# Nanobody substitutions against ribosomal protein eS17

The target is the small ribosomal subunit protein eS17 from Halobacteria.

Target sequence: MPVQPDYVKKVGGILLERYPEAFTDDFDRNKESVTVLTNVDSKSVRNRIAGYITRRGGEPPRTVEREPSSTAE

Starting nanobody, numbered sequentially along the chain: QVQLQESGGGLVQPGGSLTLSCAASGYGASTRMMGWFRQAPGKENEGVAAISSNGAYTTYADSVKGRFTISRDNAKDTVYLRMNSLKPEDTAIYYCASLLLMLLSESLVEYWGQGTQVTVSS

The predicted pose of the binder on its target:
Amino acid sequence: MPVQPDYVKKVGGILLERYPEAFTDDFDRNKESVTVLTNVDSKSVRNRIAGYITRRGGEPPRTVEREPSSTAE
Amino acid sequence: QVQLQESGGGLVQPGGSLTLSCAASGYGASTRMMGWFRQAPGKENEGVAAISSNGAYTTYADSVKGRFTISRDNAKDTVYLRMNSLKPEDTAIYYCASLLLMLLSESLVEYWGQGTQVTVSS
Repeated sequence: MPVQPDYVKKVGGILLERYPEAFTDDFDRNKESVTVLTNVDSKSVRNRIAGYITRRGGEPPRTVEREPSSTAE
Repeated sequence: QVQLQESGGGLVQPGGSLTLSCAASGYGASTRMMGWFRQAPGKENEGVAAISSNGAYTTYADSVKGRFTISRDNAKDTVYLRMNSLKPEDTAIYYCASLLLMLLSESLVEYWGQGTQVTVSS
């Protein structure tokens, strides 16, 4: 069954939100981070997830811009 | 196919410590992201902790933060759960699991271990 684009965005978004420190704007770094934070066996699918993350500059979805560890808004 | 075998369960007094081990074997078993779940009597299954394949990232349930530590030794294909300051409410069957993503969700579990009983009684 082909991997749907929505799956790549969902997984990439979850990883960015949960582990923002693991990702940057560097595709090679983001490939490695996807590899250690998932058990997705397909290299093609991992690379697509990493590509999505890289296109976002390694930044999580907008709902994570607040600073939850220092202050509440 | 990955096979998971837990060990180290047992009976311990409140405030005591116990370390669980999960040995992974089979094709592709090394380097897999792994975690622990538990099921207490009369309760739903609960995610406890998970560790990334390289050990650099960990996550914990709020109920165990500061008391439990997950670690791994990739040379032995083994993941550990060190449990300190144990309470009666930690009594459960503990299951080792591999997870598709680094999230404590039962729906993301690929393979389950057989379970090991931990009993904390005064």

All structures and binding outcomes here come from computation, and none from experiment.

## M to V at position 102

Binder M102, in CDR3, rests against target Y19 and L37 and hydrogen bonds to both through its backbone. With V in its place, predicted affinity is much lower than for the starting design. The model cannot place the variant reliably. A short, branched side chain may suit this site less well than flexible methionine.

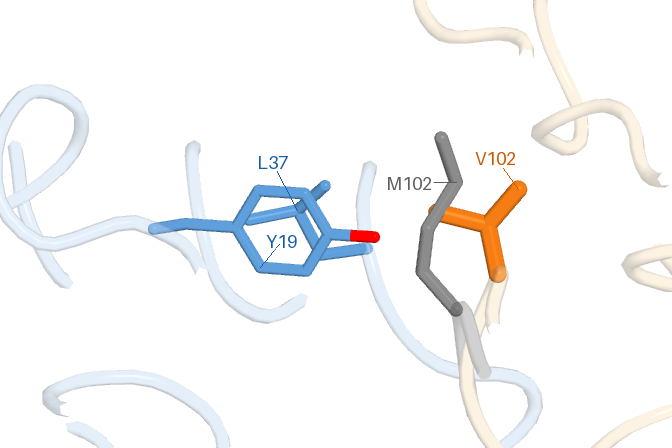
M to V at position 102 beside target Y19 and L37, with the old side chain gray, the new one orange and target residues blue. These views use one predicted model apiece and draw its polar contacts as dashes; the text counts only contacts that most of the models share.

## L to D at position 99

The backbone of binder L99, in CDR3, hydrogen bonds to target N39. Substituting D is expected to reduce affinity sharply, and no dependable binding mode emerges. Since the original bond uses the backbone, the charge may act indirectly by unsettling the loop.

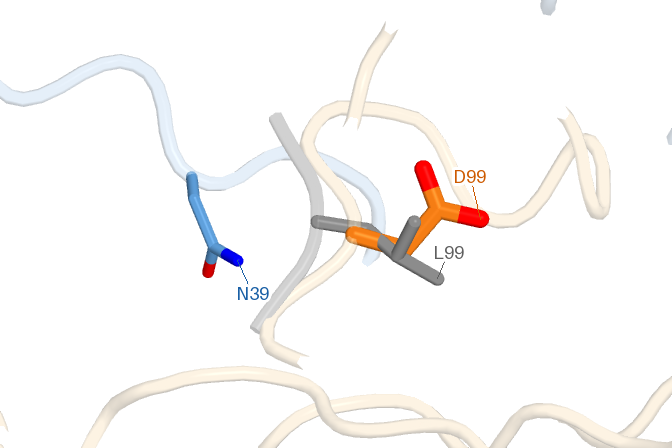
L to D at position 99, with target N39.

## R to H at position 32

Binder R32, in CDR1, lies against target N39, hydrogen bonds to its backbone and forms a salt bridge with target D41. The H variant underperforms in silico. Its placement is uncertain, but histidine is shorter and mostly uncharged, so it probably cannot reproduce these interactions.

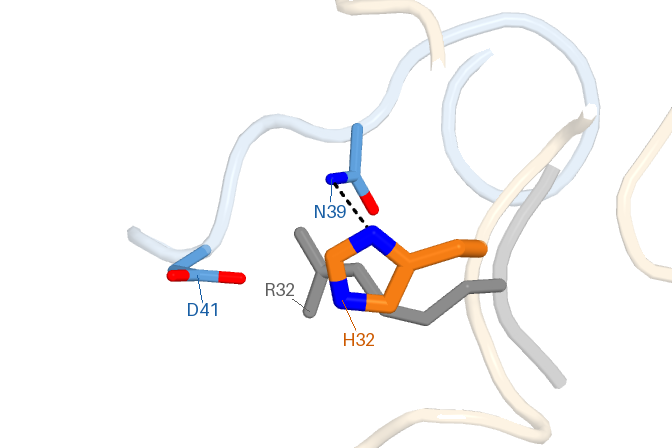
R to H at position 32, with target N39 and D41.

## S to M at position 53

Binder S53, in CDR2, shares a backbone-to-backbone hydrogen bond with target V36. The variant carrying M is far less likely to bind, by the model, and has no well-defined position on the target. Backbones must approach closely to pair, which may leave little room for a long side chain.

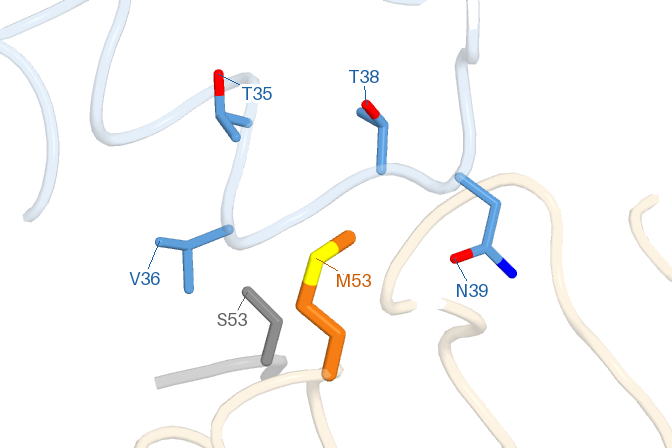
S to M at position 53, with target T35, V36, T38 and N39.

## R to T at position 32

This variant puts T in place of binder R32, the partner of target N39 and D41. It is predicted to bind more weakly. T32 makes no consistent target contact, probably for lack of reach. Binder M33 now touches target N39, but the backbones of binder M33 and L99 lose their hydrogen bonds to it, and binder L101 leaves target V11. The effect thus appears to spread into CDR3.

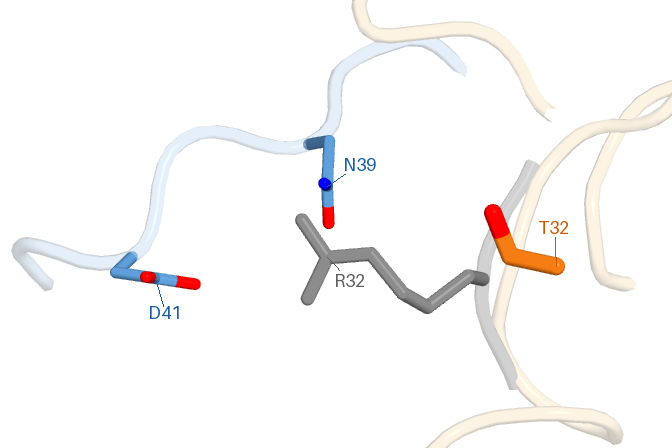
R to T at position 32, with target N39 and D41.

## N to A at position 54

Binder N54, in CDR2, sits against target V36. Trimming it to A gives much lower predicted affinity and an unresolved binding mode. Alanine may cover V36 less well or alter the CDR2 turn, though one lost contact hardly explains so large an effect.

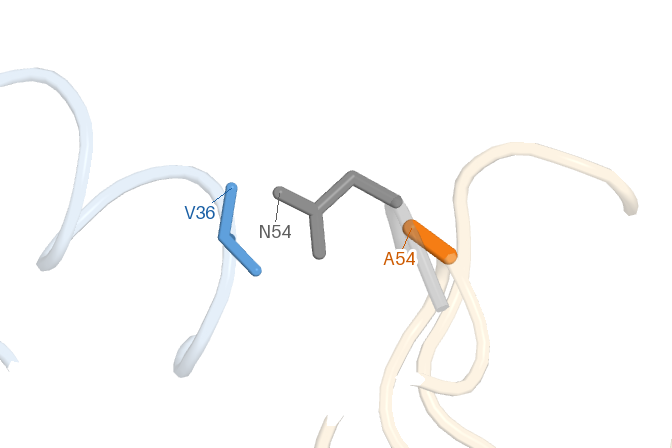
N to A at position 54, with target V36.

## R to Y at position 32 and L to R at position 101

Binder R32 engages target N39 and D41, while binder L101, in CDR3, touches target V11 and T38. Changing them to Y and R, respectively, is expected to reduce affinity greatly. The model settles on no clear arrangement. The pair removes a charge near acidic D41 and adds one near nonpolar V11, and either change could be responsible.

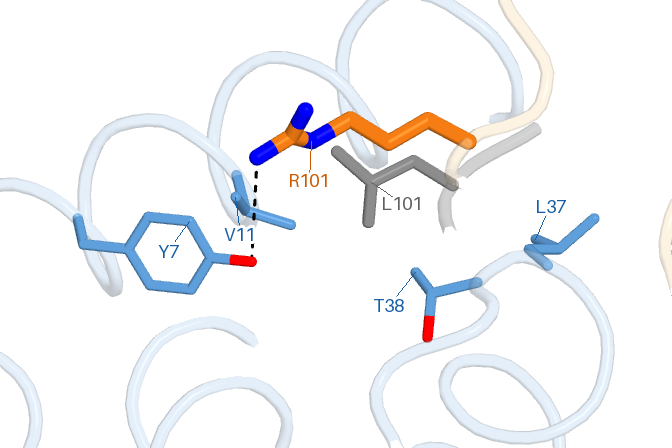
L to R at position 101, with target Y7, V11, L37 and T38.

## Y to R at position 57 and T to W at position 59

In CDR2, binder Y57 spreads across target Y19, E21, A22, V36 and L37, and binder T59 hydrogen bonds to target R18. With R57 and W59, the design underperforms badly in silico and cannot be positioned with confidence. Losing a ring over a largely nonpolar patch and adding bulk beside R18 are both plausible causes.

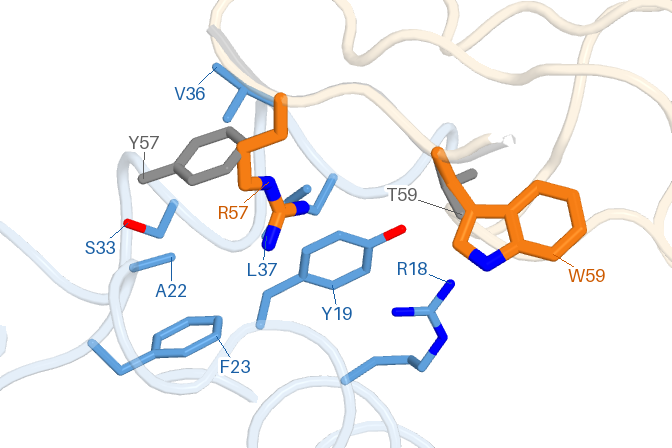
Y to R at position 57 and T to W at position 59, overlaid on the earlier design's pose, with target residues including R18, Y19, A22, V36 and L37.

## S to G at position 52 and L to T at position 100

Binder S52 touches target V36, while binder L100 touches target V40 and pairs its backbone with that of target N39. The variant with G52 and T100 is predicted to bind far more weakly. Its contacts are undetermined. Glycine may loosen CDR2 and threonine offers less nonpolar surface, but their effects cannot be separated.

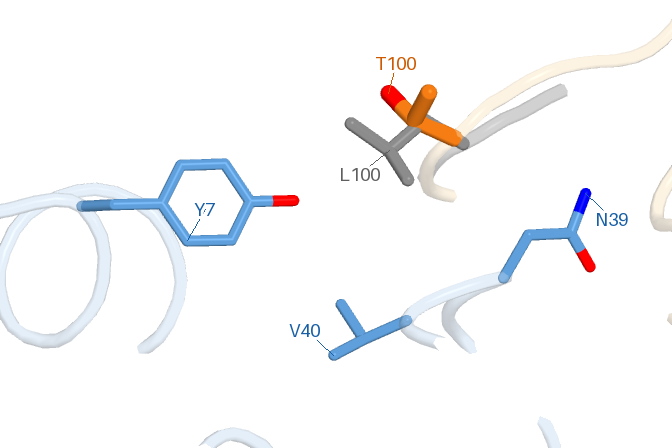
L to T at position 100, with target Y7, N39 and V40.

## S to Q at position 53

Here Q replaces binder S53, whose backbone bonds to that of target V36. Predicted affinity is far lower, with no trustworthy placement. Polar glutamine fares like nonpolar methionine, suggesting that size matters more than polarity here.

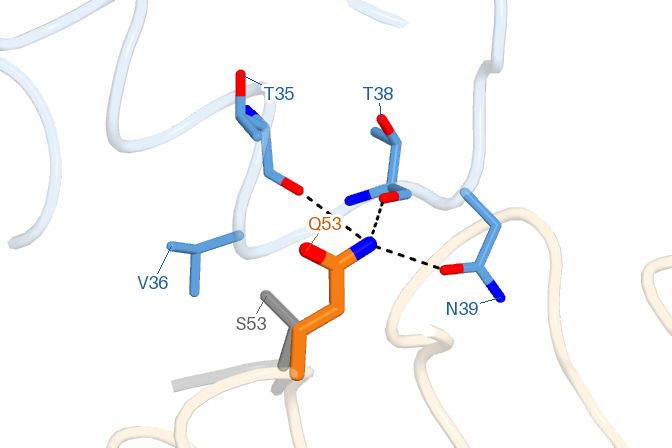
S to Q at position 53, with target T35, V36, T38 and N39.

## Y to L at position 57 and L to I at position 101

Binder Y57 covers the target patch around Y19, A22 and L37, and binder L101 meets target V11 and T38. With L57 and I101, the nanobody is less likely to bind, by the model, and its orientation is unclear. Both new residues are hydrophobic, so the cost may lie in shape, whether the missing ring at 57 or the shifted branch at 101.

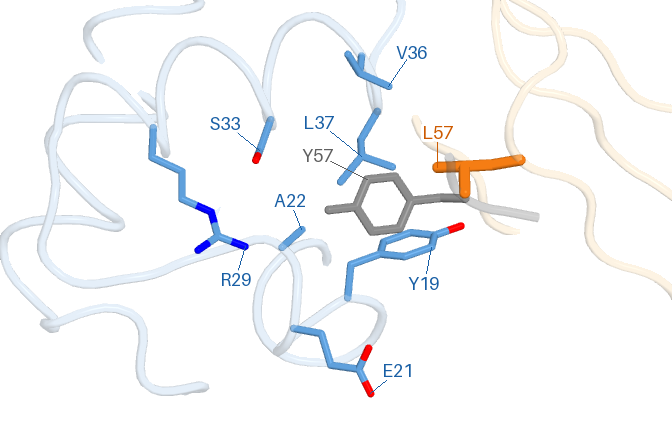
Y to L at position 57, with target residues including Y19, E21, A22, V36 and L37.

## R to L at position 32

This substitution puts L where binder R32 reaches target N39 and D41. It is expected to reduce affinity. No reliable complex is modelled, and the likely drawback is that a purely nonpolar side chain faces polar target residues.

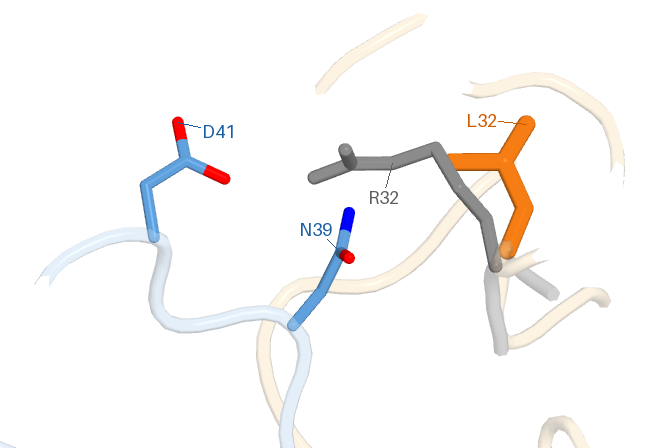
R to L at position 32, with target N39 and D41.

## L to R at position 100 and M to N at position 102

Binder L100 touches target V40 and binder M102 touches target Y19 and L37, while their backbones bond to target N39, Y19 and L37. The variant with R100 and N102 underperforms in silico, without a settled binding mode. Both substitutions bring polar groups to hydrophobic contacts, so either may contribute. The starting design remains the best design so far.

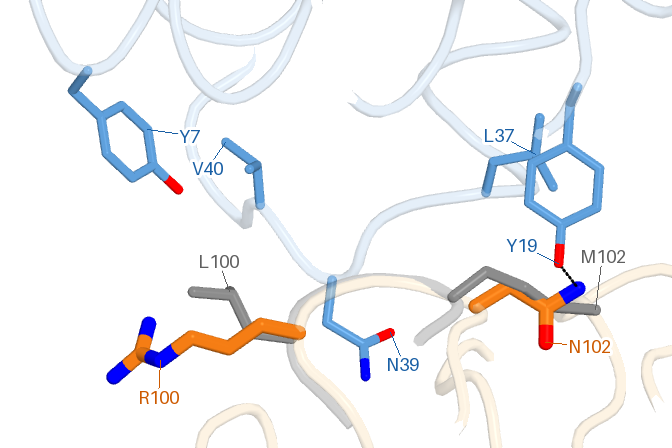
M to N at position 102 and L to R at position 100, with target Y7, Y19, L37, N39 and V40.

## L to Y at position 101

Binder L101 lies against target V11 and T38. With Y at this position, predicted affinity is higher, and the variant becomes the best design so far. Y101 keeps those contacts and also reaches target I14, so the ring probably covers more of the helix's hydrophobic face. The gain comes even though binder M33 leaves target L37 and binder E110 loses its hydrogen bond to target N39.

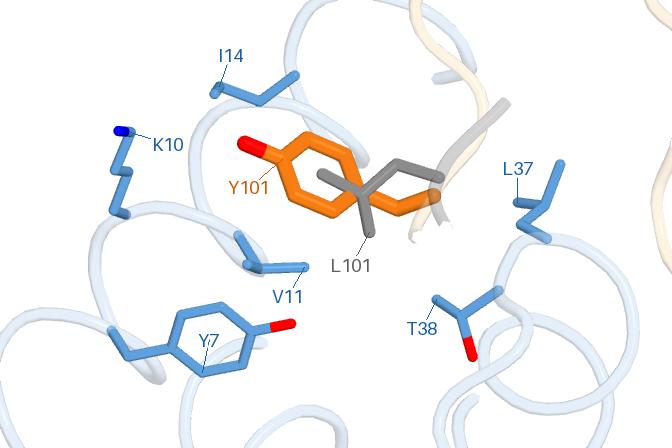
L to Y at position 101, with target Y7, K10, V11, I14, L37 and T38.

## R to V at position 32

In the Y101 design, V replaces binder R32, which still engages target N39 and D41. The variant is predicted to bind much more weakly than the best design so far, and its placement is doubtful. As with H, T and L, the likely shortcoming is the absence of arginine's long reach and polar tip.

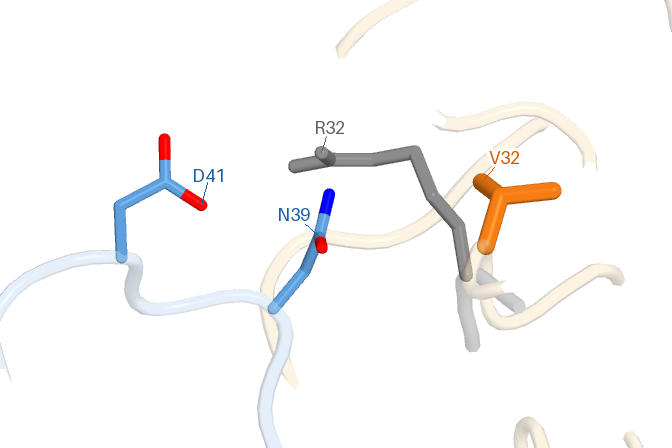
R to V at position 32, with target N39 and D41.

## S to F at position 98

Binder S98, in CDR3, only grazes target N39. The F variant falls far behind the best design so far in predicted affinity. F98 likewise makes only marginal contact with N39, while binder M33 regains target L37 and binder L103 loses target R18. These small shifts do not explain the drop, though the ring may strain the base of the loop.

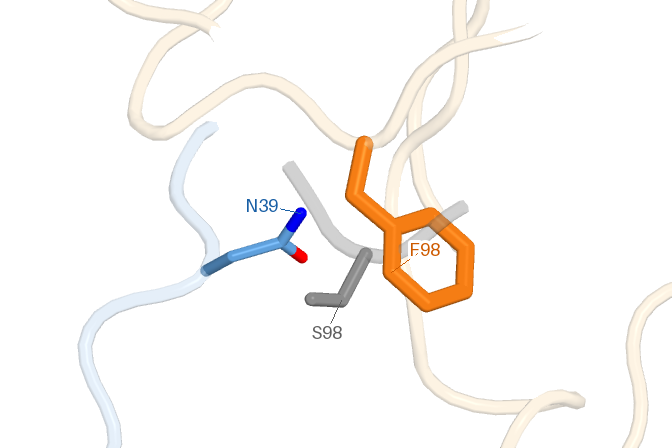
S to F at position 98, with target N39.

## M to V at position 33

Binder M33, in CDR1, touches target T38 and hydrogen bonds through its backbone to target N39. Substituting V is expected to enhance affinity, and it joins Y101 in the best design so far. V33 keeps the bond and nestles against target L37, T38 and N39. Binder S53 adds a hydrogen bond to the target V36 backbone, and binder E110 again touches and bonds to target N39. Compact valine probably lets the loops seat more closely. Binder R32 loses its salt bridge to target D41, so that bridge appears dispensable in this design.

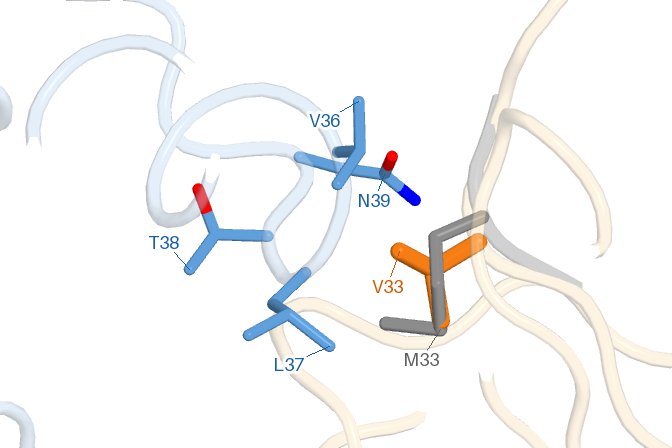
M to V at position 33, with target V36, L37, T38 and N39.

## Y to W at position 57 and L to I at position 99

Binder Y57 contacts target Y19, E21, A22, V36 and L37, and the backbone of binder L99 bonds to target N39. The variant with W57 and I99 outperforms the best design so far in silico, and both substitutions are carried forward. W57 keeps all of tyrosine's partners except V36, I99 keeps the backbone bond, and binder L100 now also rests against target N39. A broader ring or a better-seated CDR3 could account for the gain, and neither substitution is tested alone.

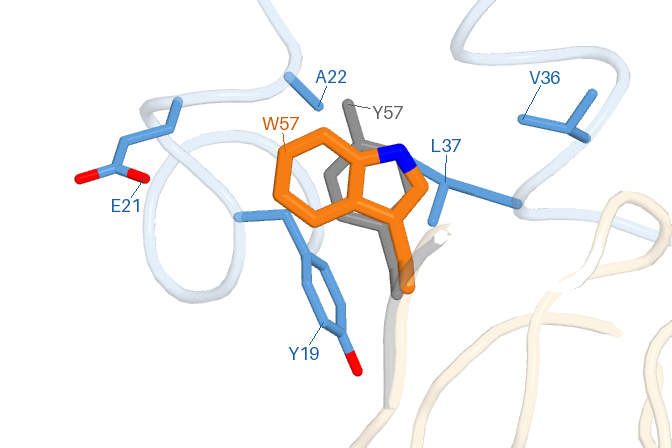
Y to W at position 57, with target Y19, E21, A22, V36 and L37.

## M to V at position 102

In the design carrying V33, W57, I99 and Y101, V replaces binder M102, which touches and bonds to target Y19 and L37. The variant is far less likely to bind, by the model, and is not kept. V102 retains the same partners and backbone bonds, although binder Y101 loses target I14. The contacts alone do not explain so large a drop. Valine may fill the space less completely and shift the neighboring ring.

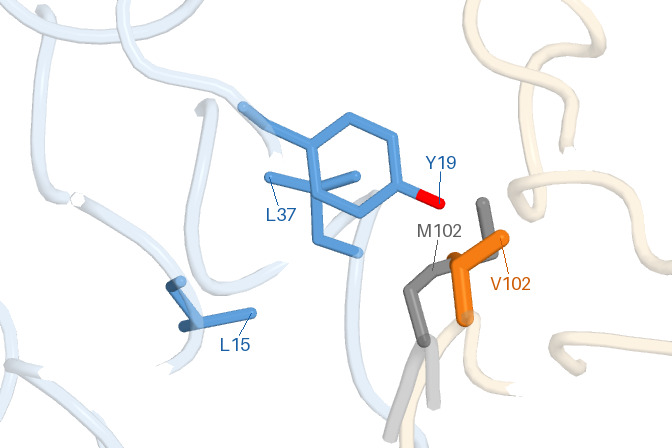
M to V at position 102, with target L15, Y19 and L37.

## Final design

The best design overall combines M to V at position 33, Y to W at position 57, L to I at position 99 and L to Y at position 101. Its predicted affinity is much higher than that of the starting design, and its interface is modelled with confidence.

Final sequence: QVQLQESGGGLVQPGGSLTLSCAASGYGASTRVMGWFRQAPGKENEGVAAISSNGAWTTYADSVKGRFTISRDNAKDTVYLRMNSLKPEDTAIYYCASILYMLLSESLVEYWGQGTQVTVSS

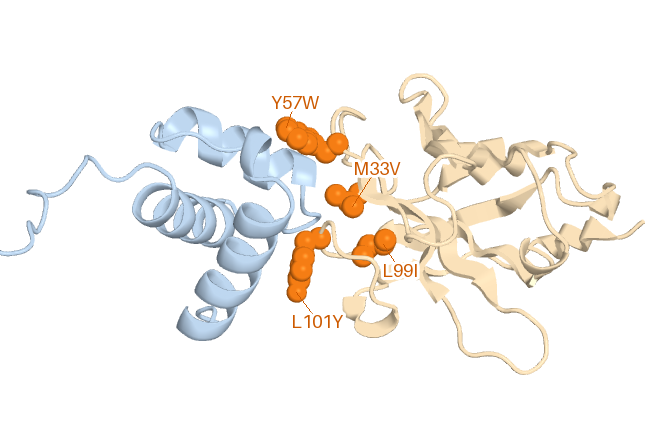
The whole final complex, with the target pale blue, the binder pale orange and the side chains that differ from the start as orange spheres.

## What the predictions favor against eS17

The predictions favor a binder that hydrogen bonds along the target stretch from V36 to N39 and covers the adjacent nonpolar surface. Target N39 is the hub, bonding to the backbones of binder V33, I99 and L100 and to binder E110. These sites suit compact valine at 33 and aliphatic residues at 99 and 100.

Aromatic rings are favored at binder position 101, over target V11, I14 and T38, and at 57, over target Y19, E21, A22 and L37, though the evidence for W over Y at 57 comes from a paired substitution. Binder position 102 does best with methionine against target Y19 and L37, while binder L103 covers target I14 and R18. Near target V36, the predictions favor a small serine at 53 and asparagine at 54. Arginine remains preferred at binder position 32, beside target N39, even though the final design lacks its salt bridge.

The changes to avoid are long side chains at binder position 53, alanine at 54, phenylalanine at 98, aspartate at 99, valine at 102 and the tested replacements of R32. Charged or polar substitutions at 57 and 100 to 102 also accompany lower predicted affinity, but only in pairs, so that warning is less certain.